Substitutions in a minibinder against the Foxborovirus minor tail protein

The target is the minor tail protein of Foxborovirus, represented by this sequence: MPSTNADKLEIADYIASRVNKITPHSGDPGTTGANRIGTLEAALTWPAAAMNGAVARAVSNPAAVVIPANTTVSHYGVWNGSTFRRGYPMQNPITTGPSPVSVDLTAEVNYTA

The starting minibinder has this sequence: NYSEEEIRRIAREIFEEVKAEFGDFGQLFKEVKDGDKHFFVFPVMLKEFRREVRRRIKERFPNLSDQEIDQLIIKALRESQ

Predicted starting complex, target first:
């Protein structure tokens, strides 16, 4: 039996609360957040989750990061405060030219059960 | 006067129009846990690309909230992958 919508929304909000920072990386972050590009980070803020059909979905506000000139971003790291959670490889790394590039980062949590 | 399905289709058309103009626009990563019951999506978009898509969607549908427009953009990005 599926859980109630109220329970699903609480769970989605809890999961979102454990992802509050994304960082760009020039290589595999491993298990420690290695290869972080300087101190660059995007702090995520989360409106309350809402139902989308049977799915409880939380979508963070977009947060911008300016990637410096002549820099390759190949991965992103995901954090809860100072605690590194995991890295995510990009399918297509971003390599900036002589000018910095601003990117918008968001996160979306989906919970159905 | 538009259904949710029509709004989604038109927003996707706008997304594709801007994508054709910009070339490089963005990507996403989906992390799946316990099948599809629990998963994350991490959209990454060039700021100027996202700004222009938002502007055109808002122009066409001025009554949509910022959050509704943002979710339409993420859905279009997912479908474009």
């Amino acid at each position: 039996m599926p859980s109630t919508n109220a329970d699903k929304l609480e769970i989605a909000d809890y999961i979102a609360s454990r992802v509050n920072k994304i960082t760009p990386h020039s290589g595999d972050p491993g298990t420690t957040g290695a290869n972080r590009i300087g101190t660059l980070e995007a702090a995520l803020t989360w409106p309350a989750a809402a139902m989308n059909g049977a799915v409880a979905r939380a979508v963070s506000n977009p947060a911008a990061v300016v990637i410096p000139a002549n820099t390759t971003v190949s991965h992103y790291g995901v954090w809860n405060g100072s605690t590194f959670r995991r890295g995510y490889p990009m399918q297509n790394p971003i390599t900036t030219g002589p000018s910095p590039v601003s990117v918008d980062l968001t996160a979306e949590v989906n919970y159905t059960a | 006067n538009y259904s949710e399905e029509e709004i989604r289709r038109i927003a996707r058309e706008i997304f594709e129009e801007v994508k054709a103009e910009f070339g490089d626009f963005g990507q996403l990563f989906k992390e799946v846990k316990d099948g599809d019951k629990h998963f994350f999506v991490f959209p990454v978009m060039l700021k100027e690309f996202r700004r222009e898509v938002r502007r055109r969607i808002k122009e066409r549908f001025p009554n949509l909230s910022d959050q509704e427009i943002d979710q339409l953009i993420i859905k279009a990005l997912r479908e474009s992958q």

All structures and binding effects described here are computed rather than measured.

With threonine in place of binder Gln27 and asparagine in place of Phe40, the first candidate is predicted to engage the target far worse than the starting design, which serves as the reference. Gln27 hydrogen-bonds to the backbone of target Asn92, while Phe40, on the binder's second strand, rests against target Ile15, Val19 and Val109. The candidate has no reliable pose, but polar asparagine plausibly suits that hydrophobic patch poorly.

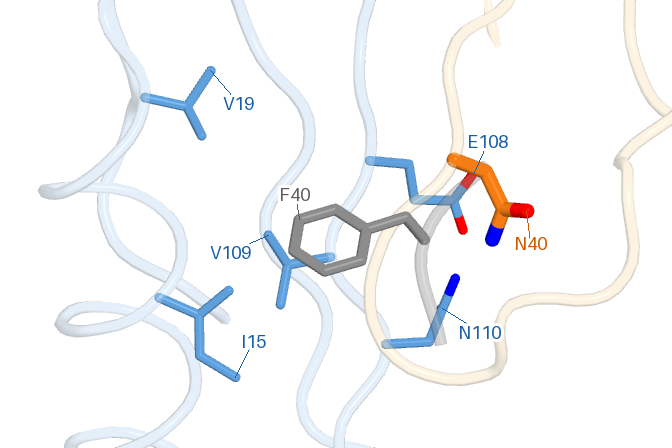
Asparagine replacing Phe40 near target Ile15, Val19 and Val109, with the old side chain gray, the new one orange and target residues blue. In every panel, a dashed line is a polar contact in that particular model; some don't hold up in repeat predictions, and the text doesn't count them.

Lysine in place of binder Val41, with isoleucine in place of Arg50, is a large predicted loss for binding. Val41 pairs its backbone with target Glu108, and Arg50, on the second helix, touches target Pro62 and forms a salt bridge with target Asp104. The new complex is too uncertain to show which change matters.

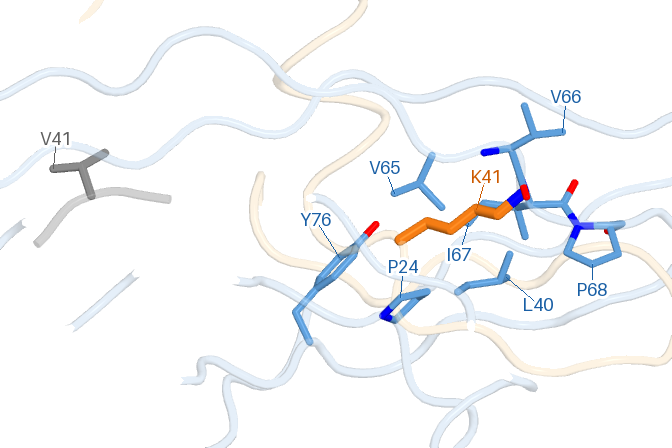
Lysine replacing Val41, overlaid on the reference pose, with target Val65, Ile67 and Tyr76.

The candidate with methionine in place of Phe42 and histidine in place of Lys47 is modelled as a much weaker binder. Phe42 normally nestles among target Ile22, Val78, Tyr88 and Ala107, and Lys47 pairs with the charge of target Asp104. Losing either aromatic bulk or positive charge could explain why no dependable pose emerges.

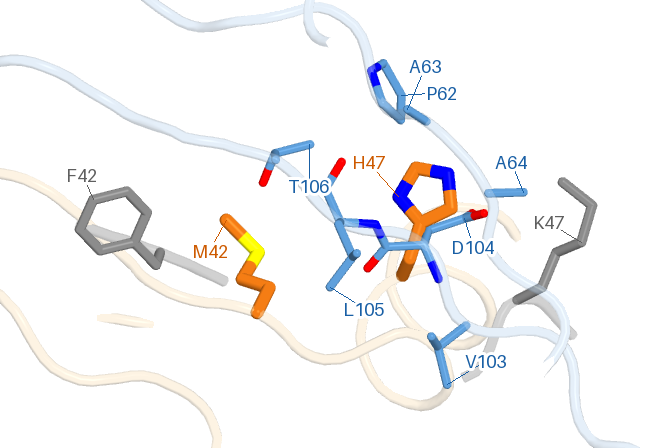
Methionine replacing Phe42 and histidine replacing Lys47, overlaid on the reference pose, with target Val103 to Thr106.

With glutamate in place of binder Phe29 and proline in place of Met45, predicted engagement falls far below the reference. Phe29 has no persistent target contact here, but Met45 shares backbone hydrogen bonding with target Asp104. Proline lacks an amide hydrogen and may interrupt that pairing, although the candidate's placement is unresolved.

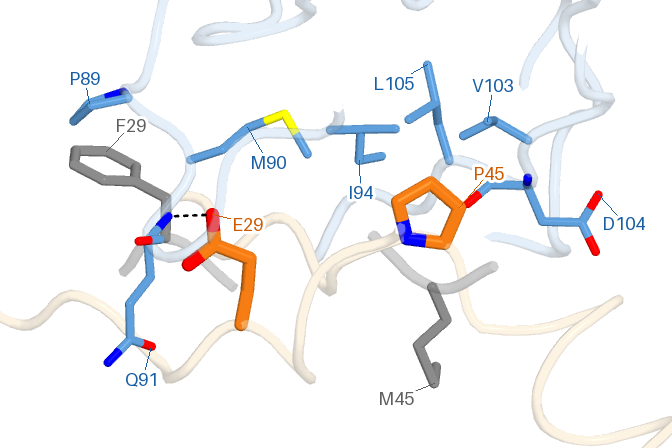
Proline replacing Met45 and glutamate replacing Phe29, with target Met90, Gln91 and Asp104.

Glycine in place of binder Pro43, again with proline in place of Met45, is a heavy loss for computed binding. Pro43 lies against target Thr106 and pairs with its backbone. No trustworthy pose results; flexible glycine and a displaced proline could both unsettle the strand.

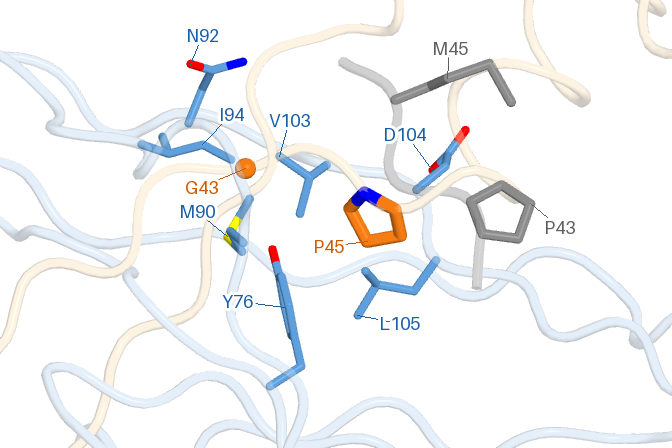
Glycine replacing Pro43 and proline replacing Met45, overlaid on the reference pose, with target Tyr76 and Val103 to Leu105.

The candidate with glutamate in place of Gln71 and aspartate in place of Lys75, both on the third helix, is modelled as a stronger binder and becomes the reference. Glu71 keeps glutamine's contact with target Val59 and also reaches target Arg57. Lys75 had no lasting partner, whereas Asp75 forms a salt bridge with that arginine. Complementing its positive charge seems to outweigh the nearness of Asp75 to acidic target Glu108, though neither substitution is tested alone.

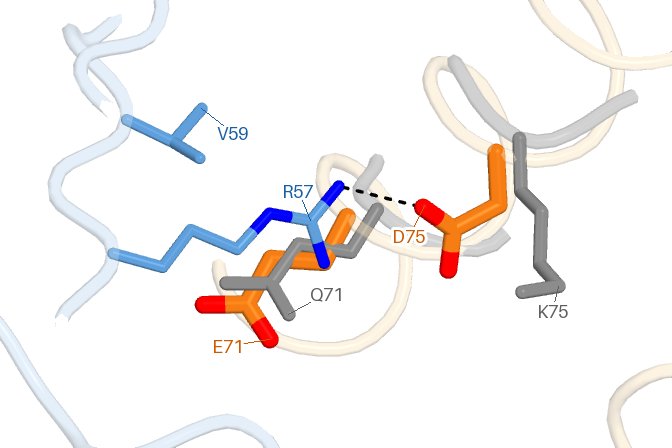
Glutamate replacing Gln71 and aspartate replacing Lys75, with target Arg57 and Val59.

With methionine in place of binder Phe39 and aspartate in place of Phe40, the target is predicted to be engaged far worse. The strand appears to slip by one residue: His38 takes over from Phe39 in pairing with target Asn110, and Met39 occupies the hydrophobic patch Phe40 held. Asp40 pairs with the backbone of target Glu108, bringing like charges together, and binder Lys37 loses its pairing with target Thr112.

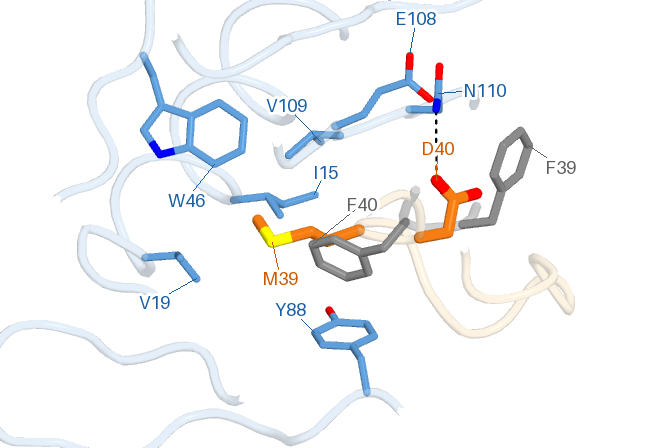
Methionine replacing Phe39 and aspartate replacing Phe40, the old binder overlaid on the new pose, with target Ile15, Val19, Glu108 and Asn110.

Arginine in place of binder Lys37, with phenylalanine in place of Arg50, is a large predicted loss. Lys37, in a loop, meets target Thr112 and Ala113. Arginine preserves its charge, so suspicion falls more on an aromatic ring beside target Asp104, but there is no reliable pose to confirm this.

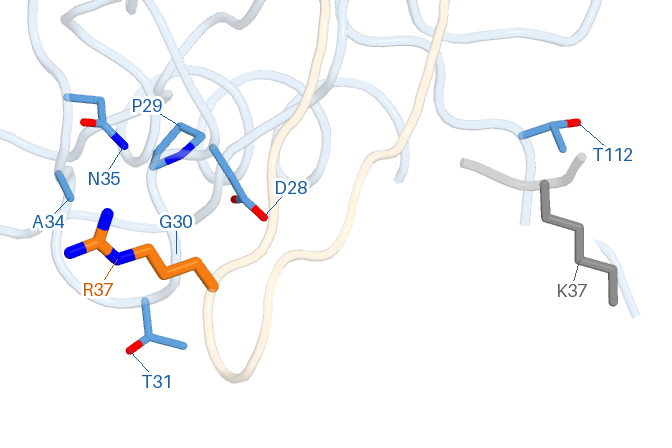
Arginine replacing Lys37, overlaid on the reference pose, with target Gly30, Thr31 and Thr112.

The candidate with isoleucine in place of Lys47 and phenylalanine in place of Gln67 is modelled as a far weaker binder. Isoleucine cannot keep the salt bridge to target Asp104, and phenylalanine removes the polar side chain of a residue that touches target Pro47 and hydrogen-bonds to the backbone of target Val59. Either could matter, and the new contacts are undetermined.

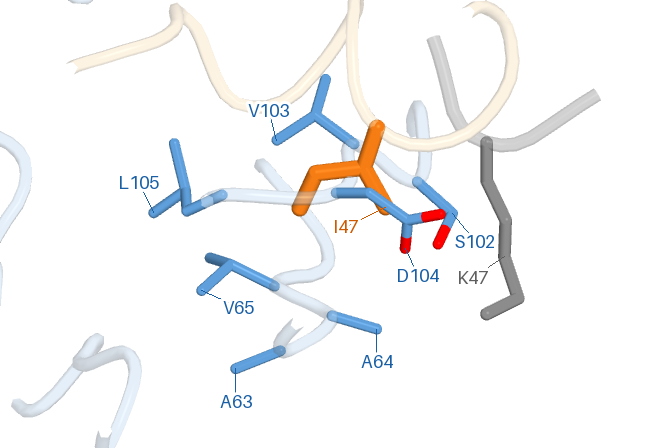
Isoleucine replacing Lys47, overlaid on the reference pose, with target Ala64, Ser102 and Asp104.

With arginine in place of binder Lys37 and valine in place of Arg50, predicted engagement is much poorer, and no settled pose appears. A small hydrophobic residue may suit the site by target Pro62 and Asp104 no better than a large one, although the shared Arg37 cannot be ruled out.

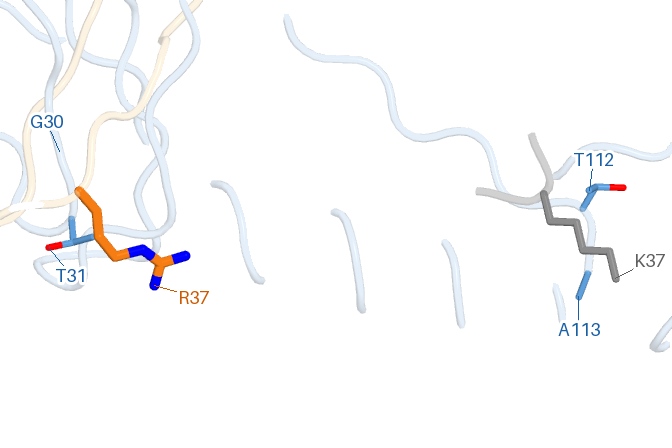
Arginine replacing Lys37, overlaid on the reference pose, with target Thr112 and Ala113.

Leucine in place of binder Asp36, with isoleucine in place of Phe40, costs a great deal of predicted binding. Asp36 only grazes target Thr112, and Leu36 finds no regular partner. Ile40 retains target Val109 but misses Ile15 and Val19, while binder Lys37 and His38 lose their respective interactions with target Thr112 and Tyr111. The patch seems to need phenylalanine's reach as well as its hydrophobicity.

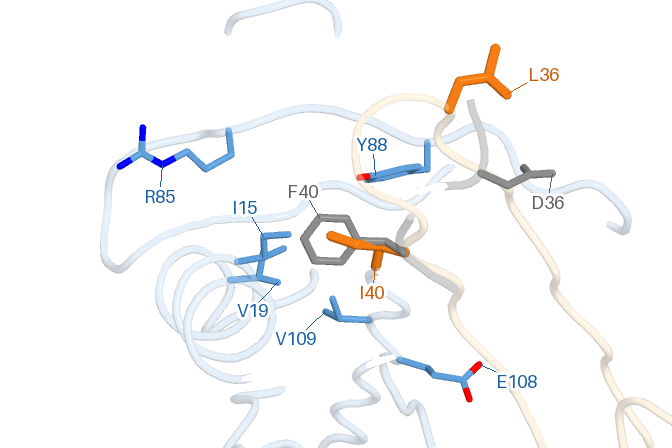
Isoleucine replacing Phe40 and leucine replacing Asp36, with target Ile15, Val19 and Val109.

The candidate with tyrosine in place of both Met45 and Lys47 is computed to bind much more weakly. The original residues pair with the backbones of target Asp104 and Ser102. Added bulk or the loss of lysine's salt bridge may be responsible, but the pose is too doubtful to say.

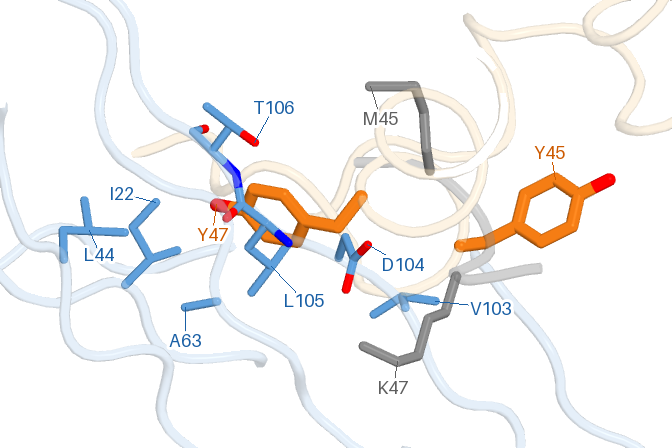
Tyrosines replacing Met45 and Lys47, overlaid on the reference pose, with target Ala63 and Val103 to Thr106.

With histidine in place of binder Lys47 and glutamine in place of Glu71, the target is expected to be held far less well. Charge is removed beside both target Asp104 and target Arg57, and no convincing pose remains. Because the starting design tolerates Gln71, histidine is the likelier cause.

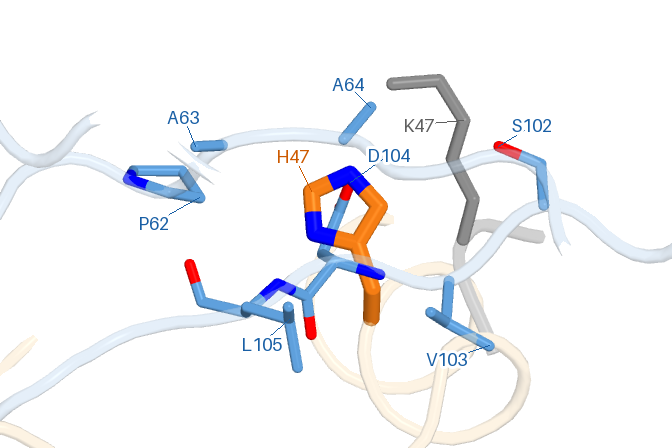
Histidine replacing Lys47, overlaid on the reference pose, with target Ser102 and Asp104.

Glutamate in place of binder Phe39, with asparagine in place of Asp70, is a predicted gain for binding, and this candidate becomes the reference. Glu39 gives up phenylalanine's packing against target Asn110 but keeps the backbone pairing. On the third helix, Asp70 merely brushed target Pro62, whereas Asn70 hydrogen-bonds to the backbone of target Ser60. That bond may contribute, though the credit cannot be divided. The gain comes despite binder Val41 losing its packing against target Glu108, and binder Arg50 its salt bridge to target Asp104.

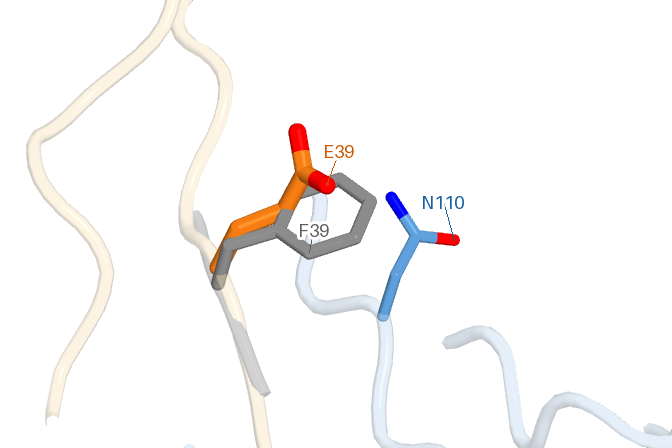
Glutamate replacing Phe39, with target Asn110.

The candidate with arginine in place of Phe40 and glutamate in place of Asp75 is modelled as a much weaker binder. Glu75 maintains the salt bridge to target Arg57, but Arg40 leaves the hydrophobic patch to pair with the backbone and charge of target Glu108, suggesting another strand slip. Binder Phe42 loses target Ile22 and Tyr76, and binder Lys47 loses its salt bridge to target Asp104, although Arg50 regains its own.

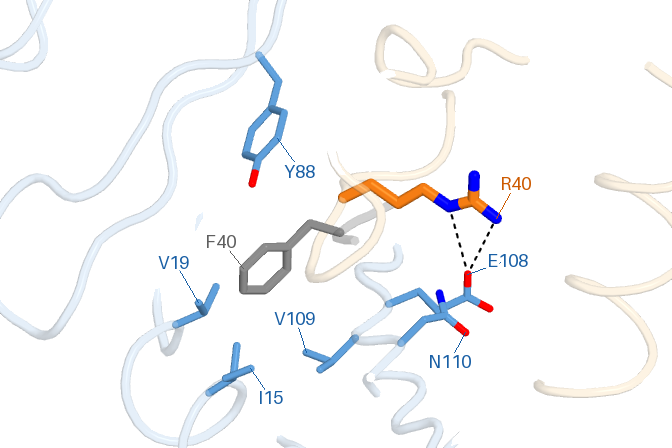
Arginine replacing Phe40, with target Ile15, Val19 and Glu108.

With lysine in place of binder Glu39 and glutamine in place of Ile74, predicted engagement is far worse than the reference's. One substitution reverses a charge opposite target Asn110, and the other makes a side chain resting on target Thr106 polar. Without a dependable pose, the cause stays open.

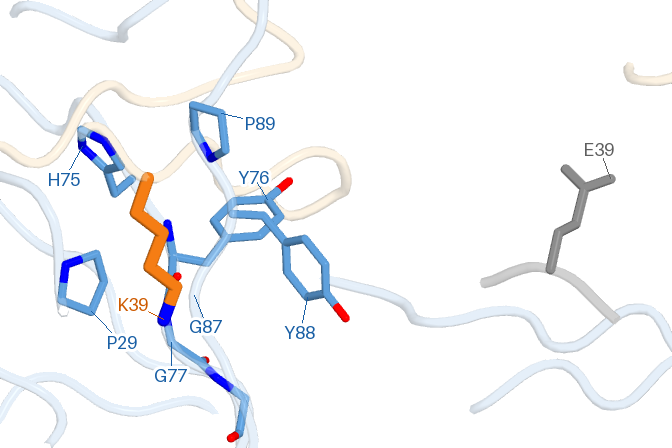
Lysine replacing Glu39, overlaid on the reference pose, with target Tyr76, Val78 and Tyr88.

Glutamate in place of binder Phe29, with isoleucine in place of Pro43, is a large computed loss for binding. In this reference Phe29, on the first strand, lies against target Tyr76, Met90 and Gln91, where a carboxylate may fit poorly. Isoleucine could also disturb the contact with target Thr106, and the candidate cannot be placed reliably.

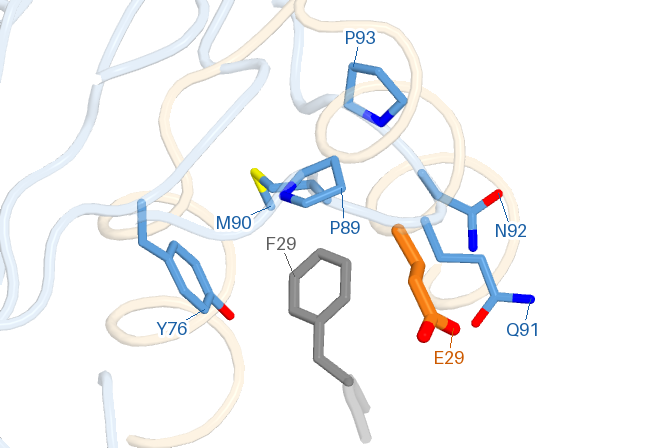
Glutamate replacing Phe29, overlaid on the reference pose, with target Tyr76, Met90 and Gln91.

The best design overall carries Glu39, Asn70, Glu71 and Asp75. Its interface is modelled with confidence, and it is predicted to bind far better than the starting design.

Its sequence is: NYSEEEIRRIAREIFEEVKAEFGDFGQLFKEVKDGDKHEFVFPVMLKEFRREVRRRIKERFPNLSDQEINELIIDALRESQ

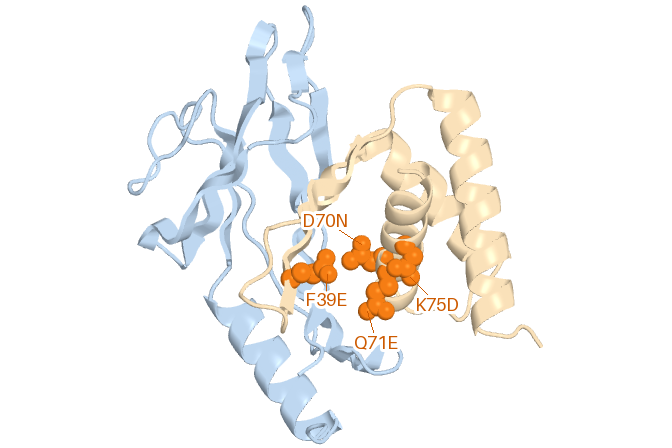
The final complex, with the target pale blue, the binder pale orange and side chains that differ from the start as orange spheres.

The predictions favor a binder whose residues 37 to 47 pair, backbone to backbone, along target residues 112 to 102. Within that stretch they favor large aromatic side chains at position 40, against target Ile15, Val19 and Val109, and at position 42, among target Ile22, Tyr76, Val78 and Tyr88. Position 39 can be acidic. The best design also retains Lys47 and Arg50 beside target Asp104, and nonpolar contacts through Phe29, Pro43, Val44 and Ile74.

On the binder's third helix, the predictions favor acidic residues at positions 71 and 75, facing target Arg57, and a neutral amide at position 70 for the backbone of target Ser60. They disfavor smaller or charged residues at binder position 40, proline at 45 and removal of the long basic side chains at 47 and 50. Since every candidate combines substitutions, each preference for a single position remains an inference.